The target is the DUF370 domain-containing protein from Ammonifex, and the binder is a 94-residue minibinder.

Target sequence: MLVHLGGDVTVHKKEIVAILNSEVGEAPSTKEFLRAMRDEGRLINLAGESKRRSIVITSDKVYITYLSCSALKRRAENLLLED

Starting binder sequence, the first parent: SLSEKEIEEILNGVKEILKKYFGIEFEDEGYLYIAKEMLKEDPEEYLRNLLKYVKNSFRGSKEDRKEVYNALKEVFGKYLPDAEKIVEEFLKEQ

Predicted starting complex, target first:
């Protein structure tokens, strides 16, 4: 079961640990976490120049996306389109 | 299958563990929706995913990482019979 995070990027729903609002990323401790992921090459910015709306934490990588938390939730819940 | 109350207790425990050991700040309900659905569908798999996340992302000592694994065991073990076995697999692989 795949969840689109923006662009051509998908992840398995099972790999998702948490989805954060991007405003959470402004906290000093969360910024430090994101910097560590970037330094290790595990932070993937899908938003580019677009507004950063969500941070998706998976067991492997962390993604910054232009999709809102509610949009990501709807994509993860849409079981009828699994074909 | 977990009740809604049991799911909320597990999610609160996970939130506190991620905050304590990884510095991740949460807004009140922002992350819970997808994790809540995963706990409804396959709580053992969600636990395995969290343990893999800790294995891949925790930067403290191995002893401190074991502390994180054991914290997850306590949180999930209240309601999942297989939680201890699953966590022990990760404790042995260190």
């Amino acid at each position: 079961m795949l969840v689109h995070l923006g662009g051509d990027v998908t992840v398995h729903k099972k790999e998702i640990v948490a989805i954060l609002n991007s405003e959470v990323g402004e906290a000093p401790s969360t910024k430090e976490f994101l910097r560590a992921m970037r330094d290790e090459g595990r932070l993937i910015n899908l938003a580019g120049e677009s507004k950063r709306r969500s941070i998706v934490i998976t067991s492997d990588k962390v993604y910054i996306t232009y999709l809102s938390c509610s949009a990501l939730k709807r994509r993860a819940e849409n079981l009828l389109l699994e074909d | 299958s977990l009740s809604e109350k049991e799911i909320e207790e597990i999610l609160n425990g996970v939130k506190e563990i991620l905050k304590k050991y990884f510095g991740i700040e949460f807004e009140d309900e922002g992350y819970l929706y997808i994790a809540k659905e995963m706990l409804k569908e396959d709580p053992e798999e969600y636990l395995r995913n969290l343990l893999k996340y800790v294995k891949n992302s925790f930067r403290g000592s191995k002893e401190d990482r074991k502390e994180v694994y054991n914290a997850l065991k306590e949180v999930f073990g209240k309601y999942l019979p297989d939680a201890e076995k699953i966590v022990e697999e990760f404790l042995k692989e260190q």

No laboratory measurements stand behind what follows: the structures and the effects on binding are all computed predictions.

### Step 1: I24G/Y31D

The first step makes two substitutions in binder loops, I24G and Y31D, and the double variant ranks worse than the parent. In the parent, I24 lies against L20, F33 and I57 of the target, a hydrophobic patch, while Y31 makes only slight contact with target I19 and L20. Glycine has no side chain to cover that patch, and aspartate brings a charge close to nonpolar residues, so either change could plausibly do harm. The modelled complex is too uncertain to show where the new residues settle, and the two effects cannot be separated. The parent is unchanged.

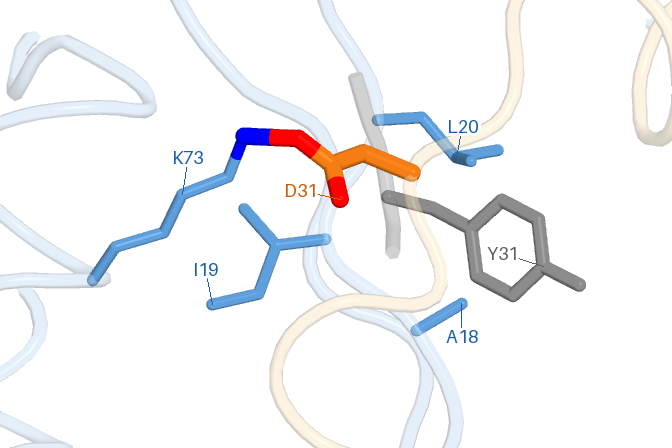
Close-up of Y31D, with the old side chain in gray, the new one in orange and target residues A18, I19, L20 and K73 in blue. Here and below, any dashes link polar atoms that lie close in one sampled model; the description keeps to bonds found in a majority of the models.

### Step 2: N49R

N49R replaces a residue on the binder's third helix, and it too ranks worse. The parent's N49 side chain hydrogen-bonds to the backbone of target K14, E15 and I16 and to S59, and it also rests against E15. Arginine keeps the backbone hydrogen bonds to K14 and I16 and touches more of the surface, reaching V17, but it loses the bonds to E15 and S59. Elsewhere, the salt bridge between binder E37 and target K13 disappears. A likely reason for the poorer rank is that a long, positively charged side chain is poorly suited to a site beside the lysine K14. The starting design remains the parent.

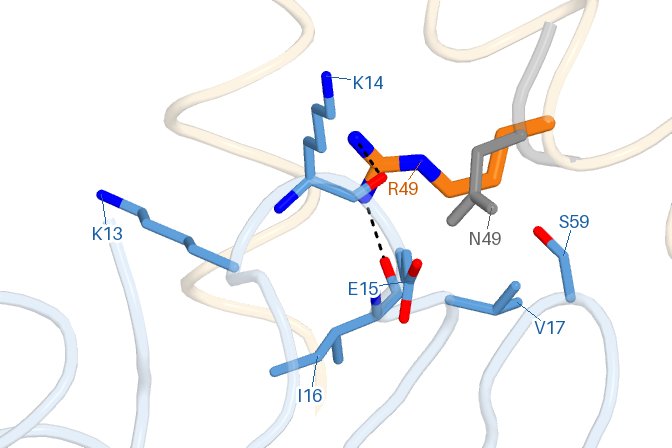
Close-up of N49R, with target residues K13, K14, E15, I16, V17 and S59.

### Step 3: G30S

In the loop before the binder's second helix, G30S gives a far better predicted binder and becomes the new parent. The contacts do little to account for so large a gain. G30 has no lasting contact with the target, and S30 only brushes C69, on a target helix. Serine adds a small polar side chain where glycine has none, but how that improves the prediction is not visible at the interface.

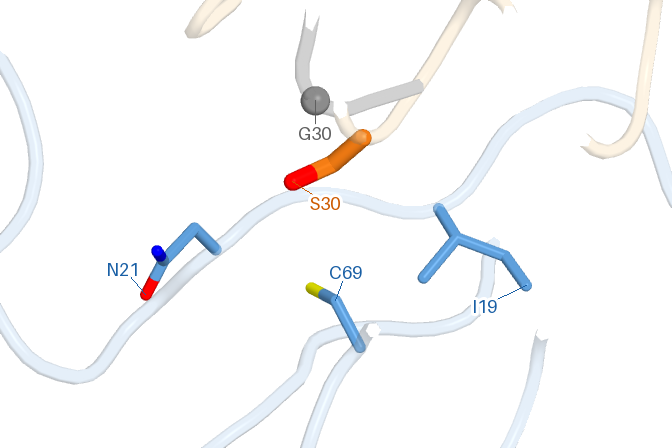
Close-up of G30S, with target residues I19, N21 and C69.

### Step 4: E25K

The substitution E25K, in the loop after the binder's first helix, ranks far worse than the G30S parent. Its direct contacts hardly register the change: glutamate and lysine both lie against target A27, and in both cases the residue's backbone hydrogen-bonds to target T30. What does change is the charge, from negative to positive, and this part of the target may favor an acidic side chain. That is an inference, since no charged partner appears among the contacts. The parent stays as it was.

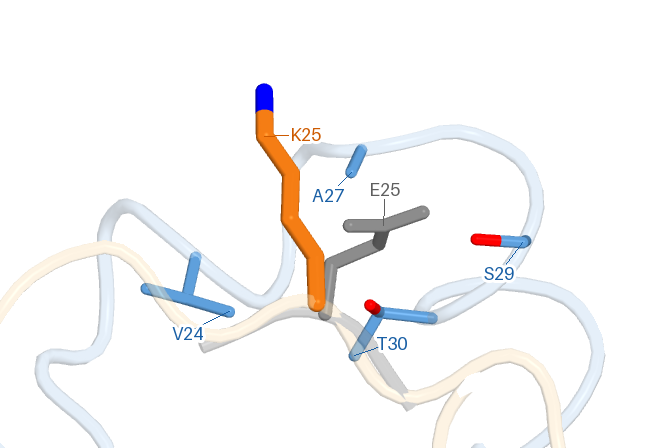
Close-up of E25K, with target residues V24, A27, S29 and T30.

### Step 5: E27K/E41R

Two more acidic residues become basic in E27K/E41R, one in the same loop and one on the second helix. The pair is a far poorer predicted binder. K27 still reaches target V24, which E27 touched lightly along with N21. The clearer loss is at position 41, where the parent's glutamate forms a salt bridge with target K13 and the arginine finds no stable partner. Putting a positive charge near a lysine probably contributes, but the result belongs to the pair, and other contacts weaken too, including a hydrogen bond from N49 to the backbone of E15. The G30S design remains the parent.

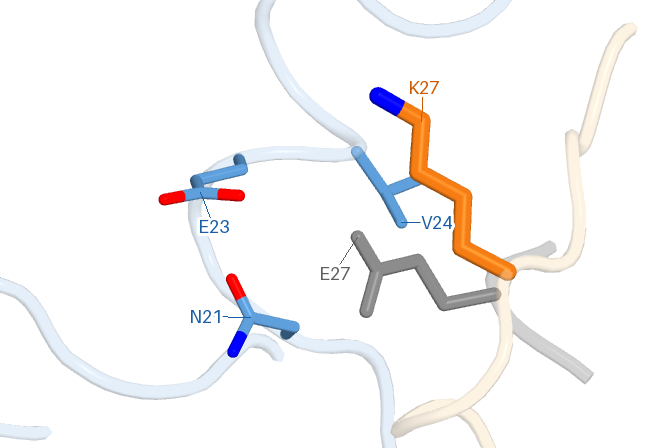
Close-up of E27K, with target residues N21, E23 and V24.

### Step 6: I34F

I34F enlarges a hydrophobic residue on the binder's second helix, and the variant ranks worse. This happens even though the new side chain touches more of the target. I34 rests against I16, I19 and A76, whereas F34 meets those three and also V3, K13 and L72. At the same time, N49 loses its hydrogen bond to the backbone of I16, and Y46 no longer lies against V17. The larger ring may disturb its surroundings, though the contacts do not settle the matter. The parent keeps I34.

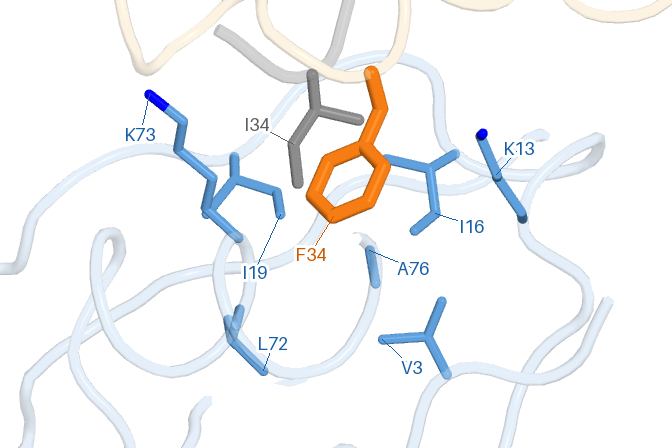
Close-up of I34F, with target residues V3, K13, I16, I19, L72, K73 and A76.

### Step 7: N56Y

On the third helix, N56Y ranks far worse. The backbone of residue 56 hydrogen-bonds to target R42 in both versions, so that link survives. The asparagine side chain, however, also hydrogen-bonds to the backbone of target S59, and tyrosine does not replace this. N49 loses several of its hydrogen bonds as well, to E15, I16 and S59. The simplest reading is that a compact polar side chain suits this spot and a bulky aromatic one does not. The G30S design is still the parent.

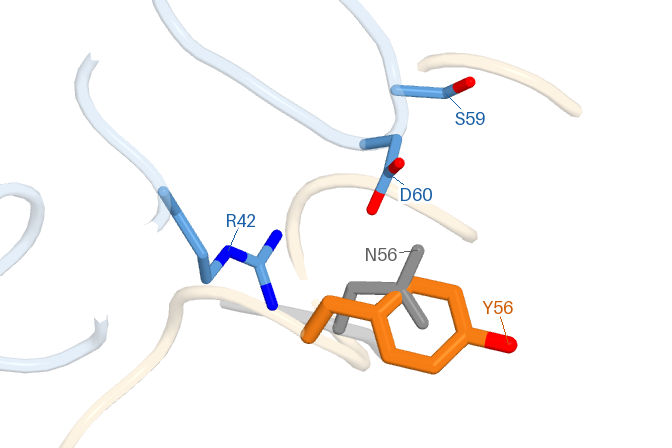
Close-up of N56Y, with target residues R42, S59 and D60.

### Step 8: E25Q/E37D

This step combines E25Q, in the loop, with E37D, on the second helix, and the result is a far poorer predicted binder. Q25 makes only loose contact with V24, A27, S29 and T30 of the target, and the backbone hydrogen bond that E25 makes to T30 is no longer seen. D37 gains a salt bridge with target K13 but also sits near the like charge of E77. Loss of the negative charge at position 25 may matter, as glutamine is neutral, yet the pair leaves the two contributions mixed. Nothing is carried forward.

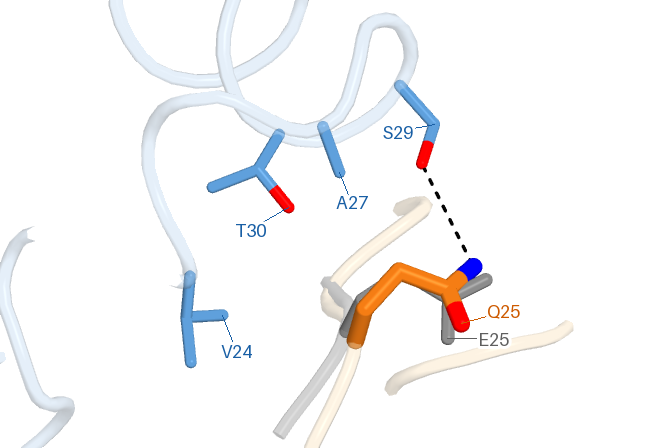
Close-up of E25Q, with target residues V24, A27, S29 and T30.

### Step 9: I34F/N49T

I34F returns, now joined by N49T, and this time the variant ranks better than the G30S parent and replaces it. F34 again spreads over V3, K13, I16, I19 and A76 of the target. T49 makes fewer hydrogen bonds than N49, keeping only the one to the backbone of K14, and still rests against E15. Because I34F alone ranks worse against this same parent, N49T evidently helps when F34 is present. Threonine is small and uncharged, which may suit the site, but N49T is not tested alone, and the lost hydrogen bonds would not by themselves suggest a gain.

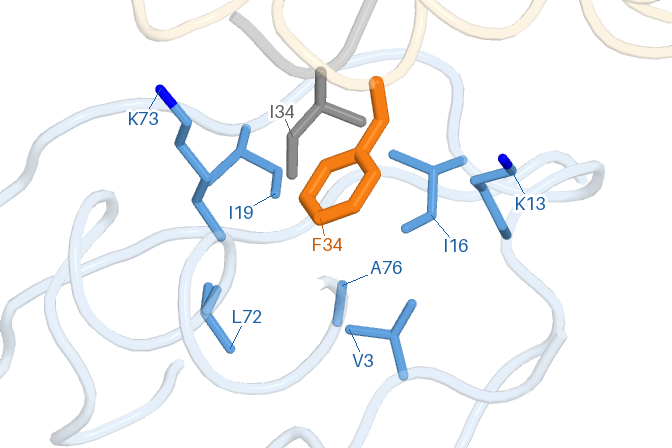
Close-up of I34F in the double variant, with target residues V3, K13, I16, I19, L72, K73 and A76.

### Step 10: F34W

F34W exchanges one aromatic residue for a larger one on the second helix and ranks worse than the new parent. Tryptophan keeps every contact of F34, with V3, K13, I16, I19 and A76, and adds target L72. More contact again fails to bring a better rank. The double ring may simply be too large for the space, although the contact pattern gives no direct sign of crowding. F34 stays.

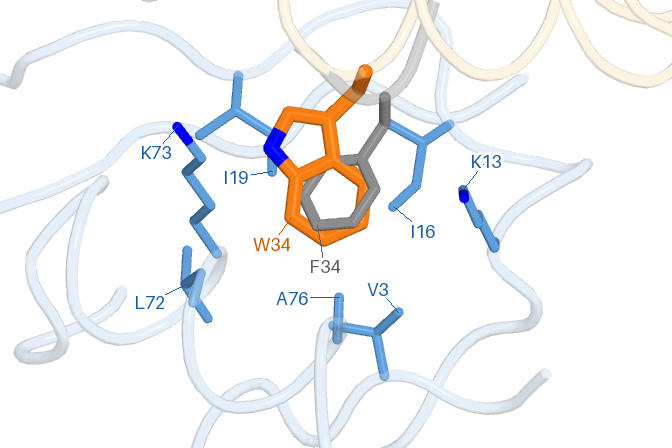
Close-up of F34W, with target residues V3, K13, I16, I19, L72, K73 and A76.

### Step 11: E25D

Position 25 in the loop is revisited with E25D, which ranks about level with the parent. Aspartate is shorter than glutamate but carries the same negative charge. Its contacts match too: it lies against target A27, and its backbone hydrogen-bonds to T30. Keeping the charge is probably why so little changes. With no gain to carry forward, the parent retains E25.

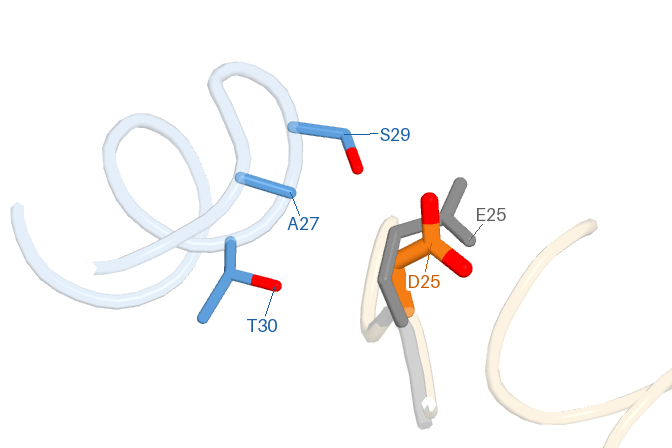
Close-up of E25D, with target residues A27, S29 and T30.

### Step 12: I24E/L32K

I24E/L32K places two charged residues where the binder has hydrophobic ones, the first in the loop after helix 1 and the second just before helix 2. The variant ranks worse. I24 covers target L20, F33 and I57, while E24 only grazes T30, F33 and I57. L32 has light contact with V17 and A18, and K32 has none that lasts. A charged side chain is a poor match for the nonpolar patch under position 24, which is the likelier source of the loss, though the pair does not prove it. The parent is kept.

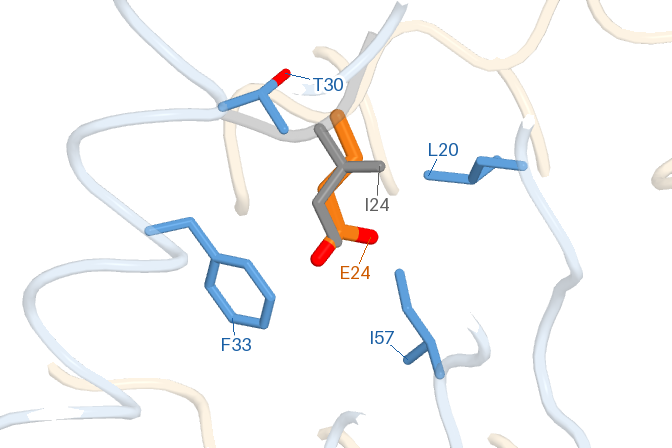
Close-up of I24E, with target residues L20, T30, F33 and I57.

### Step 13: L18I

L18I, near the end of the binder's first helix, also ranks worse. Both residues are hydrophobic and equal in size, differing in shape, and each has only light contact with target V17. The visible differences lie in the neighboring loop: G23 loses its backbone hydrogen bond with T30, I24 its contact with I57, and E25 its contact with A27. The substitution may therefore act indirectly, by unsettling that loop. The parent keeps L18.

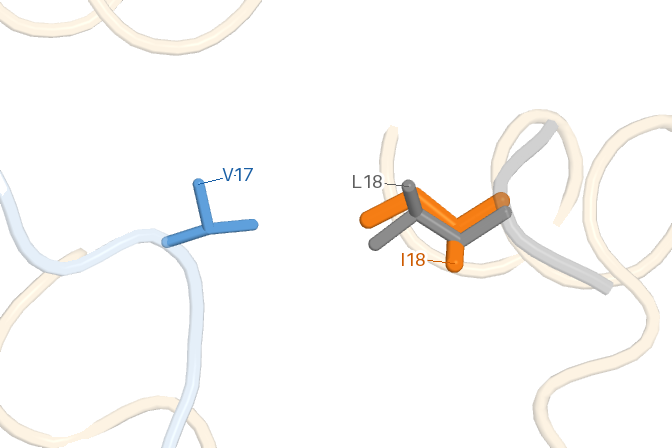
Close-up of L18I, with target residue V17.

### Step 14: Y53F

Y53F removes a single hydroxyl group from the third helix, and the variant ranks better, becoming the new parent. The ring stays against the same target residues, V17, F33, I57 and S59. Binder F22 now reaches F33 as well. Three of the four residues around position 53 are hydrophobic, so a less polar ring probably suits them better, particularly as the tyrosine forms no hydrogen bond there in the model.

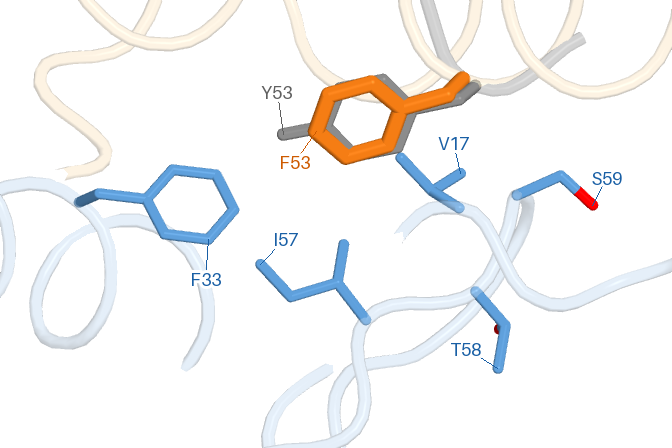
Close-up of Y53F, with target residues V17, F33, I57, T58 and S59.

### Step 15: F34S

F34S puts a small polar residue in place of the aromatic one on the second helix, and it ranks about the same as the parent. That is surprising from the contacts alone. F34 lies against V3, K13, I16, I19, L72 and A76 of the target, and S34 only skims I16 and I19. The broad hydrophobic contact at this position seems to contribute little to the predicted binding, for reasons the model does not make plain. F34 remains in the parent.

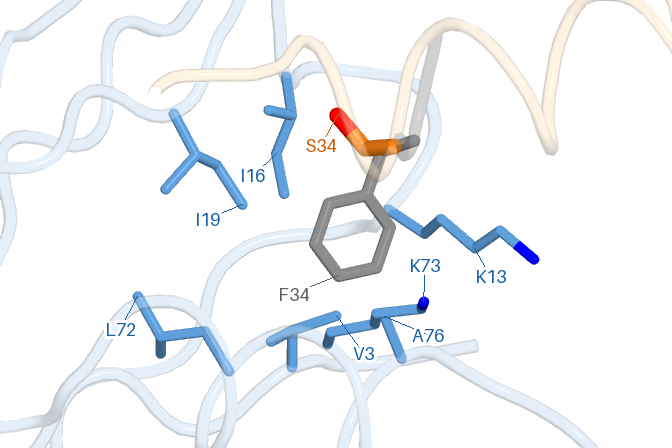
Close-up of F34S, with target residues V3, K13, I16, I19, L72, K73 and A76.

### Step 16: T49K

On the third helix, T49K is a far poorer predicted binder. T49 hydrogen-bonds to the backbone of target K14 and rests against E15. K49 gives up that hydrogen bond while touching K14, E15 and S59. Nearby, M38 loses contact with K13, and E45 with K14. As with arginine at this position, a positive charge beside K14 is the probable problem, and the proximity of the acidic E15 does not make up for it. The parent keeps T49.

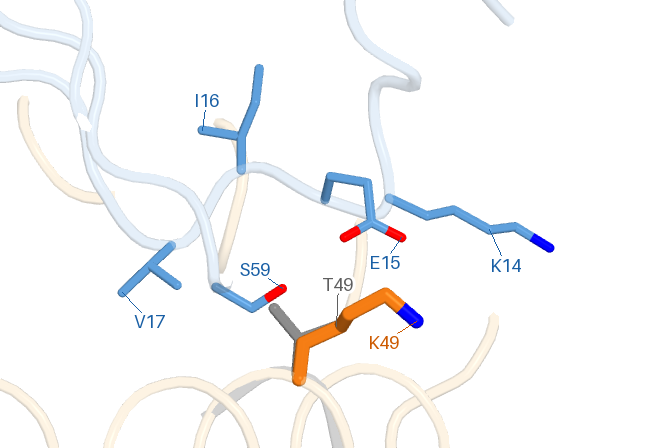
Close-up of T49K, with target residues K14, E15, I16, V17 and S59.

### Step 17: F26E

F26E replaces an aromatic loop residue with an acidic one and ranks about level with the parent. F26 rests against A18 and L20, on a target strand. E26 keeps L20, gives up A18 and turns to N21, where its side chain hydrogen-bonds to the backbone. This new polar contact may offset the lost hydrophobic one. F26 is retained.

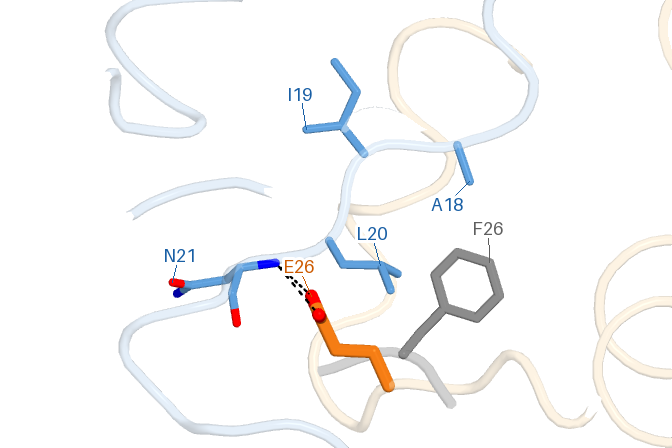
Close-up of F26E, with target residues A18, I19, L20 and N21.

### The best design

The best design overall is the parent left by step 14, which carries G30S/I34F/N49T/Y53F and ranks far better than the starting design.

Final binder sequence: SLSEKEIEEILNGVKEILKKYFGIEFEDESYLYFAKEMLKEDPEEYLRTLLKFVKNSFRGSKEDRKEVYNALKEVFGKYLPDAEKIVEEFLKEQ

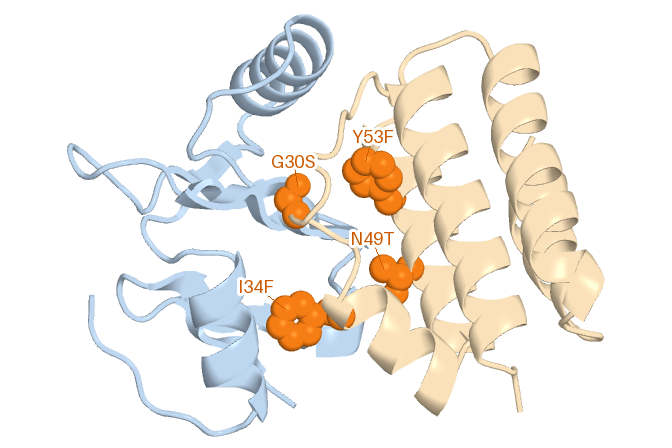
The whole final complex, with the target in pale blue, the binder in pale orange and the side chains that differ from the start as orange spheres.

### What this target wants from a binder

The predictions favor a hydrophobic center flanked by small polar and acidic residues. At position 53, phenylalanine is preferred to tyrosine against V17, F33 and I57 of the target. Position 24 faces L20, F33 and I57 and appears to need a hydrophobic side chain such as isoleucine, although both of its replacements are tested alongside a second change.

Position 49, beside K14 and E15, favors a small, uncharged polar residue. Arginine and lysine both rank worse there, while threonine helps in the presence of F34. Position 56 favors asparagine, which hydrogen-bonds to the backbone of S59, over bulky tyrosine.

Negative charge is the safer choice at position 25, where aspartate matches glutamate and lysine ranks far worse. Glutamine fits the same pattern, but only as part of a pair. An acidic residue at position 41 makes sense opposite K13, though its reversal is likewise tested only in a pair.

Some positions are more forgiving or harder to read. Position 26 accepts phenylalanine or glutamate. At position 34, serine does as well as phenylalanine and tryptophan does worse, so adding bulk for the sake of contact is not favored. Serine at position 30 and leucine at position 18 are preferred to the alternatives tried, although neither has much direct contact with the target. The main things to avoid are positive charge near K13 and K14, charged residues over the hydrophobic patch, and the assumption that more contact means better predicted binding.